# Reading mutations in a minibinder against adenylate kinase

Target, adenylate kinase from Chryseobacterium: MFDNIYFLGGIHGSGKGNTAKKILSKSNLIHLEASKVLKWEYISNRENKKVDNITFTQDKLIVNLGKIVTNNNQFLLDGHYCLINKQEEIEKVPLETFIKINPISLSIKIDEPTKIKKRLEQRDSKFYDLDFLIHFQDEEVKYAKFLADYLKKPLFVLNKDLENLLKHIKDENPS

Starting minibinder: MKRRRNISKKEYEELREIFNELVDLQVILSELYERFKKKGDKESVEIVAAMMEAVMEMMKLLQELMA

Backbone model:
Amino acid sequence: MFDNIYFLGGIHGSGKGNTAKKILSKSNLIHLEASKVLKWEYISNRENKKVDNITFTQDKLIVNLGKIVTNNNQFLLDGHYCLINKQEEIEKVPLETFIKINPISLSIKIDEPTKIKKRLEQRDSKFYDLDFLIHFQDEEVKYAKFLADYLKKPLFVLNKDLENLLKHIKDENPS
Amino acid sequence: MKRRRNISKKEYEELREIFNELVDLQVILSELYERFKKKGDKESVEIVAAMMEAVMEMMKLLQELMA
């Protein structure tokens, strides 16, 4: 069980990357991207097998975090509360994954769905359905609130609560 | 107060890519550490541990450069 991870979620196109940069510039957190931590599992000779099971993939995330996370450092784990499965459906990251991560706090970056749609369409040169993006962000927000309540941890909705999050990080890491 | 660096978008992306390669390397080194530990090869374990510490320090420096 970890004791030095701050979790940051938000859907693609929400501006999470810029917000993460701001957090990192004002803190000593080391930035880990969940997708990059997981990608190693699919490249390694031992782990070079295809995995479609989301629970099995999340167990591999926990194993790899254990190999990277050190007790003398603090980490910003950049990921998602919900994922899109092969059927294009919104699927929650298992509660057990968040129990095992045991984040100090949870945060979620949100933005106006119209802005999210515009960013994604520019980035990917393809159509994104606005109603789906609204629903996806809403599902992420609802699940993040559930997780924070269940884990009894603070939740920061970004960027509204960004200053509060930065103060929280500083208070947890006094110099 | 922290200072911002004046790096281009392209430079930032290159540094981020290097950072992520270091994350991959740390996982590989951790597995190598455990393999040498199982063999009882104490000298190799100490060398790999030093490499893992160096990788963590490079990750911190990269973040400072990208800040």

All structures and binding effects here were computed, so they are plausible guesses rather than measurements.

## 1. p.Ser30Gln and p.Gln63Tyr

Binder Ser30 lay against target Lys67, while Gln63 touched target Ile30 and hydrogen-bonded to the backbone of Leu29 and His31. The variant was predicted to bind more weakly, so the starting design remained the incumbent, the best so far. No reliable pose emerged. Losing the backbone bonds may have mattered, but neither mutation was tested alone.

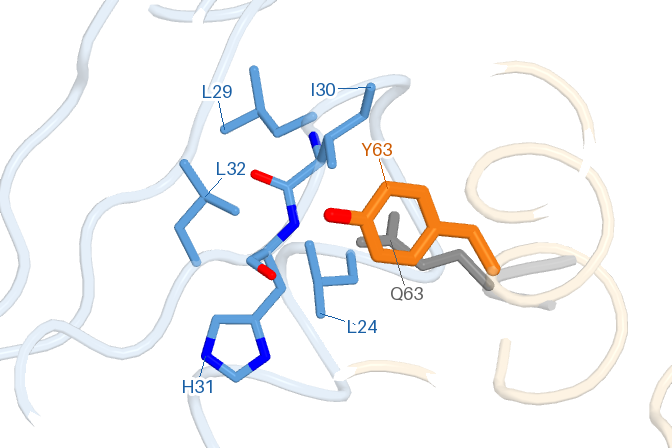
p.Gln63Tyr overlaid on the earlier pose near target Leu29, Ile30 and His31, with the old side chain gray, the new orange and target residues blue. Here and below, any dashes link polar atoms that lie close in one sampled model; the text goes by what most predictions agree on, which may be fewer bonds.

## 2. p.Lys2Phe

Lys2, in a binder loop, touched target Ser25 and hydrogen-bonded to the backbone of Ser27. The mutation was predicted to be neutral and was not kept. Phenylalanine only grazed Ser25, suggesting that these loop contacts contributed little.

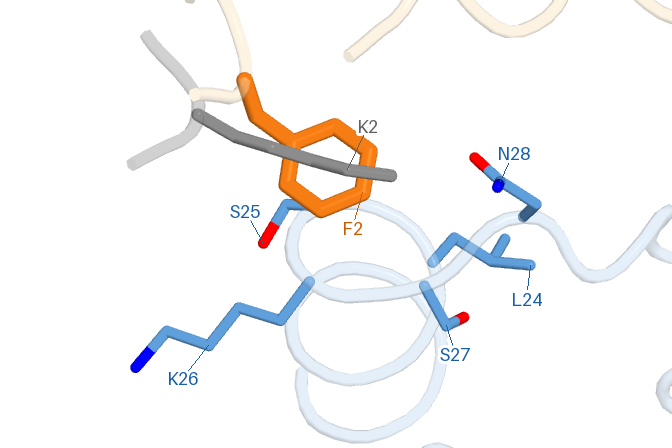
p.Lys2Phe beside target Ser25 and Ser27.

## 3. p.Tyr12Asp

Tyr12, in the binder's first helix, rested on target Lys21. Predicted binding hardly changed, and the incumbent stayed. Aspartate found no lasting partner, binder Lys2 lost its contacts, and binder Arg16 approached the like-charged Lys21. The aromatic contact therefore seemed dispensable.

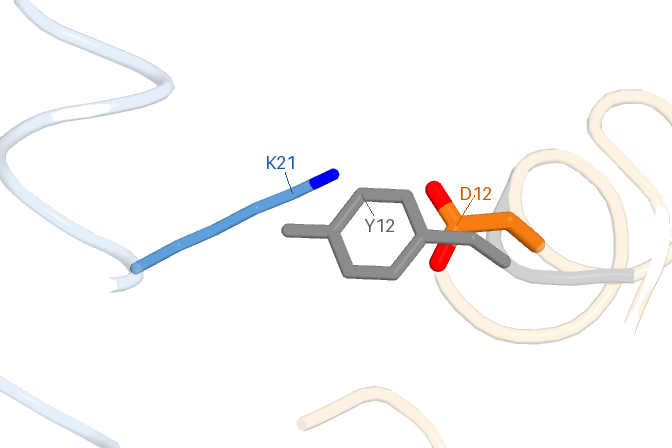
p.Tyr12Asp beside target Lys21.

## 4. p.Val27Ile

Val27, in the first helix, contacted target Ile68. This variant was predicted to bind more tightly and became the incumbent. Isoleucine reached Asn64 and Lys67 as well as Ile68, so its extra carbon probably filled space along that target helix while preserving the branched, hydrophobic character.

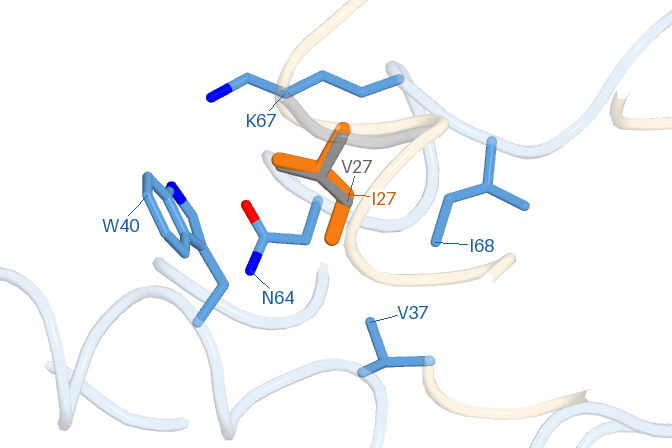
p.Val27Ile with target Asn64, Lys67 and Ile68.

## 5. p.Val23Glu

One turn earlier in the binder, Val23 also touched target Ile68. The predicted effect was negative, and valine stayed. The variant could not be placed reliably. A likely reason was the cost of stripping water from a carboxylate beside a hydrophobic side chain.

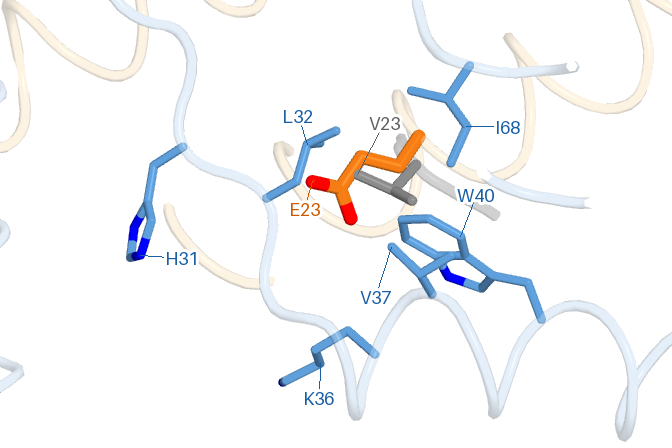
p.Val23Glu near target Lys36, Val37 and Ile68.

## 6. p.Phe19Glu and p.Lys60His

Binder Phe19 lay against target Ile30 and His31. Lys60, in the binder's second helix, touched target Ile30 and hydrogen-bonded to Asn73. The pair was predicted to be neutral and was dropped.

Glu19 formed a salt bridge with target Lys36, and His60 met target Asn28. Binder Asn20 and Gln26 gained hydrogen bonds, while Arg16 lost those to target His31. Gains and losses may have cancelled.

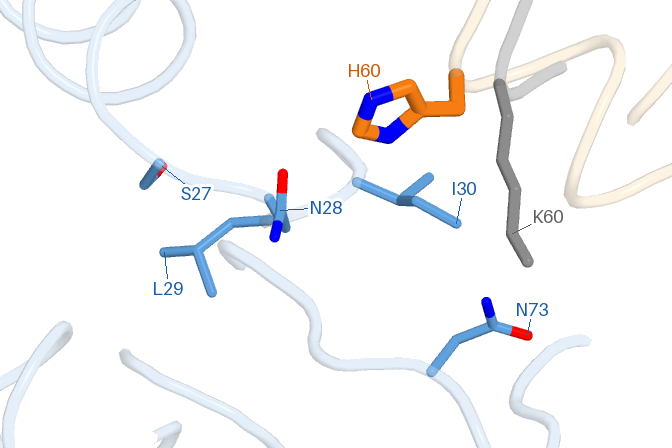
p.Lys60His among target Asn28, Ile30 and Asn73.

## 7. p.Arg16Tyr

In the incumbent, first-helix Arg16 engaged a target strand, hydrogen-bonding to His31 and forming a salt bridge with Glu33. The variant was expected to be a weaker binder and was discarded. Tyrosine touched and hydrogen-bonded to Glu33, but that apparently did not replace the charge pair and His31 bonds. Binder Phe19 also left target Ile30.

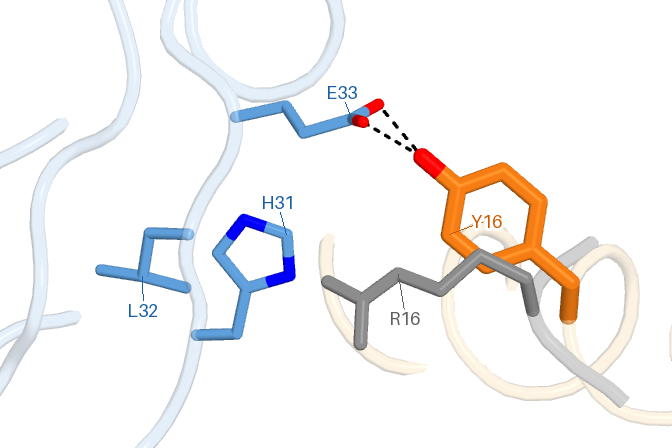
p.Arg16Tyr beside target His31 and Glu33.

## 8. p.Asn20Asp and p.Ile28Glu

In the first helix, Asn20 hydrogen-bonded to target Glu33 and touched Lys36, whereas binder Ile28 had no regular partner. The predicted effect was negligible, and neither mutation was kept. Asp20 formed a salt bridge with Lys36, perhaps merely offsetting the lost hydrogen bond and binder Phe19's lost contact with target Ile30. Glu28 stayed unengaged.

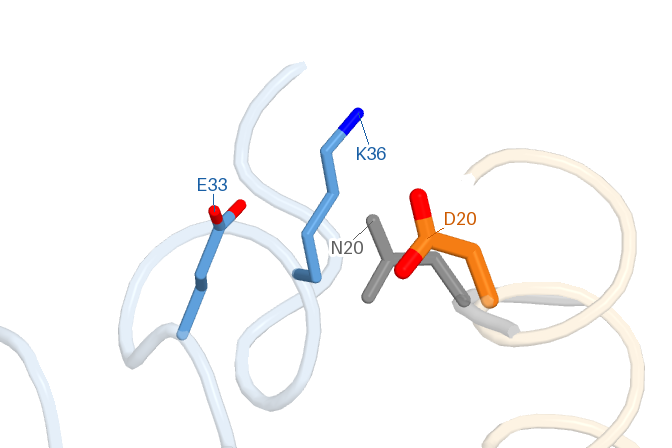
p.Asn20Asp with target Glu33 and Lys36.

## 9. p.Met52Arg and p.Met56Leu

In the second helix, Met52 grazed target Lys67, and Met56 rested on target Asn73 and Phe75. Together the mutations were predicted to be beneficial, and both entered the incumbent.

Arg52 hydrogen-bonded to the Lys67 backbone, and Leu56 nestled among target Ile30, Thr70, Asn73 and Phe75. Binder Gln26 and Glu53 gained hydrogen bonds to target Ile68 and Thr70, respectively, although Arg16 released target His31. Arginine's long reach and leucine's branched shape may both have helped, but their contributions could not be separated.

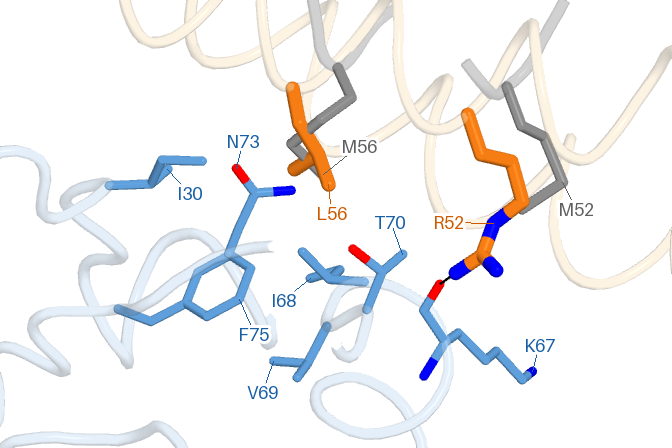
p.Met56Leu and p.Met52Arg with target Ile30, Lys67, Thr70 and Phe75.

## 10. p.Arg16His

Binder Arg16 now paired with target Glu33 while lying near the like-charged Lys36. Weaker binding was predicted, so arginine remained. Histidine hydrogen-bonded to Lys36 but, being shorter and mostly uncharged, probably could not make up for the salt bridge.

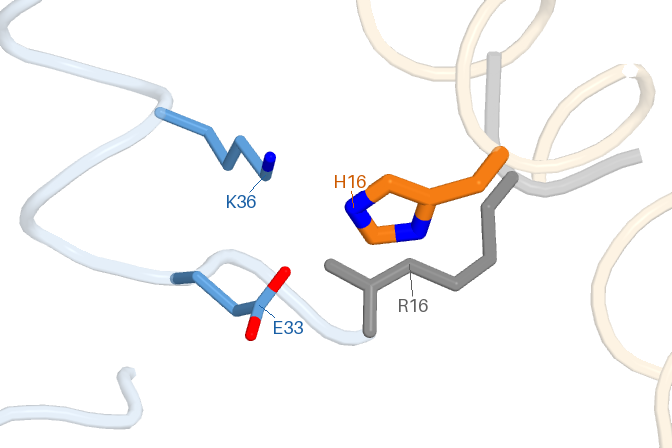
p.Arg16His near target Glu33 and Lys36.

## 11. p.Glu53Arg and p.Gln63Glu

Binder Glu53 hydrogen-bonded to Thr70 and Asn73 in a target loop. Gln63, also in the second helix, touched target Leu24 and bonded to the backbone of Leu29 and His31. The variant was predicted to bind about equally well and was not adopted.

The pose changed, however: Arg53 had no stable partner, and Glu63 hydrogen-bonded to target Thr70 and touched Phe75. The new arrangement may have compensated for the lost bonds.

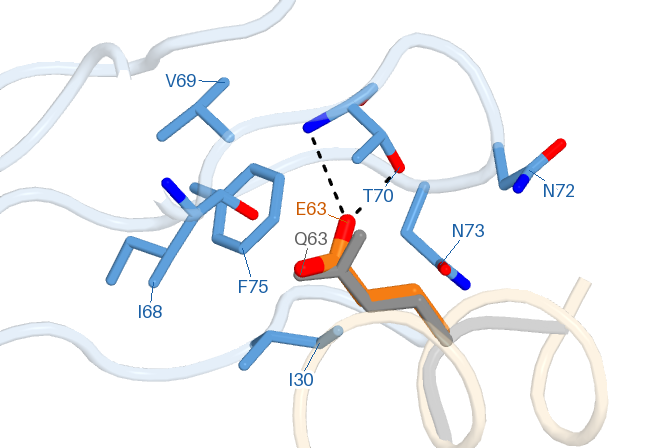
p.Gln63Glu near target Thr70 and Phe75, with the old binder overlaid on the new pose.

## 12. p.Glu31Gln and p.Gln63Ala

Binder Glu31, in the first helix, formed a salt bridge with target Lys67, while Gln63 held the target backbone at Leu29 and His31. The predicted effect was strongly negative, and the incumbent stood. In an altered pose, Gln31 lacked a lasting contact and Ala63 met target Thr70 and Asn73. Removing a polar anchor from each helix plausibly let the binder slip, though neither loss was isolated.

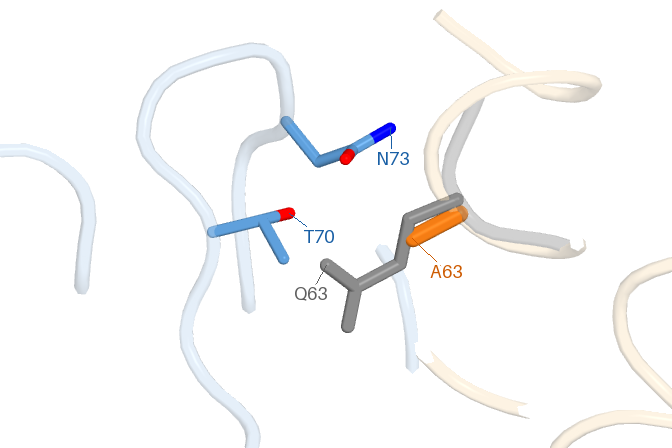
p.Gln63Ala near target Thr70 and Asn73, with the old binder overlaid on the new pose.

## 13. p.Leu56Asp and p.Gln63Phe

Binder Leu56 occupied the patch around target Ile30 and Phe75, and Gln63 made its backbone bonds. This variant was expected to be a much weaker binder and was rejected. The binder shifted, leaving Asp56 brushing target Trp40 and Phe63 against target Ile30, Ile68, Thr70 and Phe75. The largely hydrophobic patch may have shed the charged aspartate and taken phenylalanine instead.

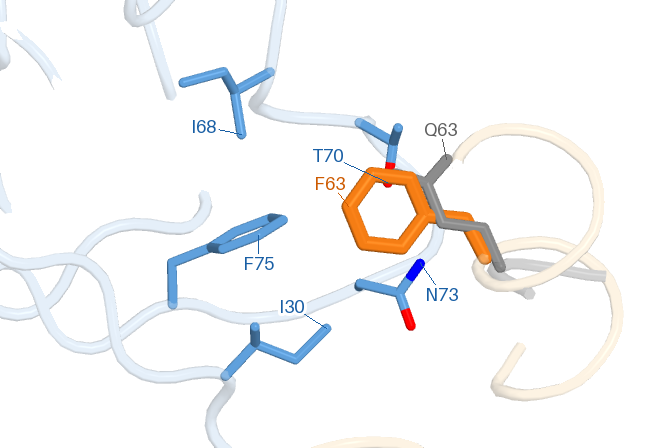
p.Gln63Phe near target Ile30, Ile68 and Phe75, with the old binder overlaid on the new pose.

## 14. p.Arg52Met and p.Leu56Val

Binder Arg52 bonded to the backbone of target Lys67, and Leu56 contacted target Ile30, Thr70, Asn73 and Phe75. The pair was predicted to be highly deleterious and was not kept. Both replacements only skimmed the target, and binder Gln26 and Glu53 lost their bonds to target Ile68 and Thr70. Methionine's side chain could not donate a hydrogen bond and valine was probably too short; either could have dominated.

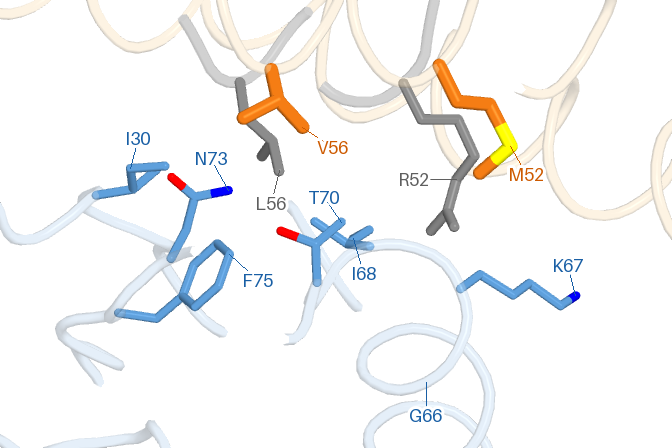
p.Leu56Val and p.Arg52Met with target Ile30, Lys67, Thr70 and Asn73.

## 15. p.Val23Ile and p.Ser30Gly

In the first helix, Val23 touched target Ile68 and Ser30 touched target Lys67. The variant was predicted to bind far more tightly and became the incumbent.

Ile23 lay against target Lys36, while Gly30 scarcely reached Lys67. Binder Glu31 now leaned on Lys67, and Arg52 added contact with target Thr70 and a hydrogen bond to the Val69 backbone. Adding bulk at one position and removing it at another may have seated the helices better, but neither mutation could be credited alone.

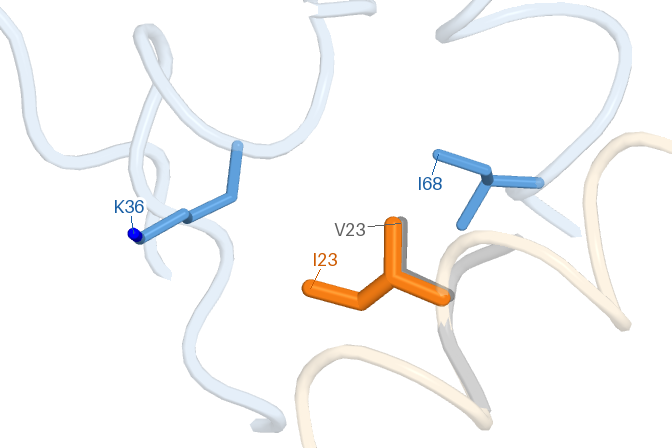
p.Val23Ile with target Lys36 and Ile68.

## 16. p.Phe19Gln and p.Glu53Ala

Binder Phe19 by now only brushed target His31, whereas Glu53 hydrogen-bonded to target Thr70 and Asn73. The mutations were predicted to be deleterious and were dropped. Gln19 grazed target Glu33 and Lys36, Ala53 made no lasting contact, and binder Arg52 and Leu56 lost part of their hold on the target loop. Losing Glu53's bonds seemed the likelier cause, though it was not tested alone.

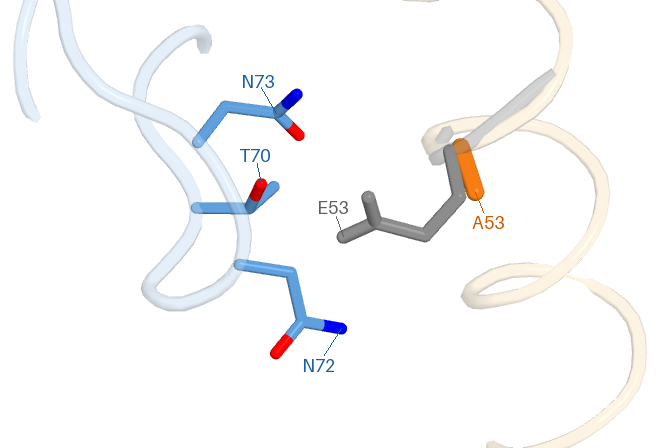
p.Glu53Ala beside target Thr70, Asn72 and Asn73.

## 17. p.Arg16Glu and p.Lys60Leu

In this incumbent, Arg16 only just reached target Glu33, while Lys60 touched target Ile30 and hydrogen-bonded to Asn73. Predicted binding was about the same, so the incumbent stayed. Glu16 had no stable partner, Leu60 preserved the Ile30 contact, and binder Arg52 lost its bond to target Val69. Arg16 perhaps mattered less than in variants 7 and 10 because its salt bridge had already gone.

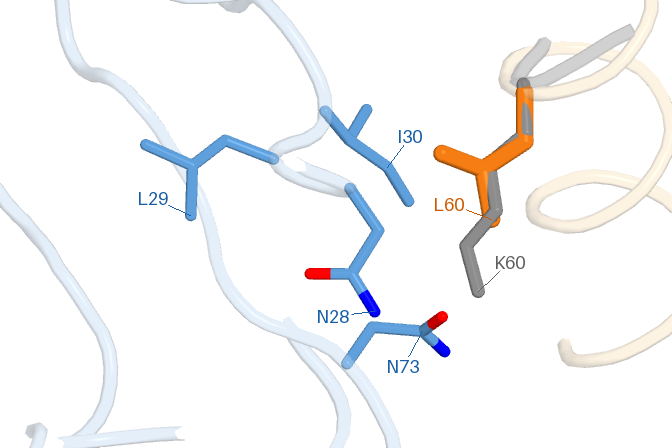
p.Lys60Leu near target Ile30 and Asn73.

## What the target wants from a binder

The overall best design was variant 15, which carried p.Val23Ile, p.Val27Ile, p.Ser30Gly, p.Met52Arg and p.Met56Leu. It was predicted to bind far more tightly than the starting design, with a confidently modelled interface.

Final minibinder: MKRRRNISKKEYEELREIFNELIDLQIILGELYERFKKKGDKESVEIVAAMREAVLEMMKLLQELMA

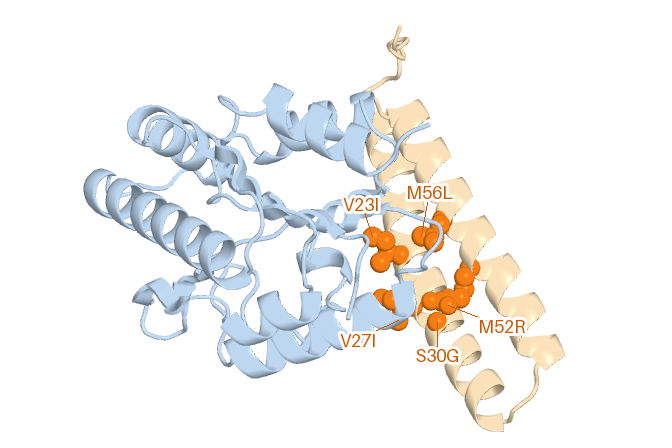
The whole final complex, with the target pale blue, the binder pale orange and side chains that differ from the start as orange spheres.

On the binder's first helix, the predictions favored hydrophobic Ile27 against target Asn64, Lys67 and Ile68, the only gain traced to a single mutation. They also favored Ile23 together with a tiny Gly30, and an acidic Glu31 facing target Lys67.

On the second helix, they favored a long hydrogen-bond donor, Arg52, at the target backbone of Lys67 and Val69; an acceptor, Glu53, at target Thr70 and Asn73; and hydrophobic Leu56 against target Ile30 and Phe75. Gln63's amide appeared to set the pose through the target backbone at Leu29 and His31: every variant replacing it, always alongside another mutation, moved or could not be placed reliably.

The predictions argued against glutamate at binder position 23 and against replacing Arg16 while it held a salt bridge. Paired mutations also cautioned against aspartate or valine at 56 and against stripping the polar anchors. The changes tried at binder positions 2, 12, 20, 28 and 60 made little predicted difference, and variants with new salt bridges to target Lys36 brought no predicted gain.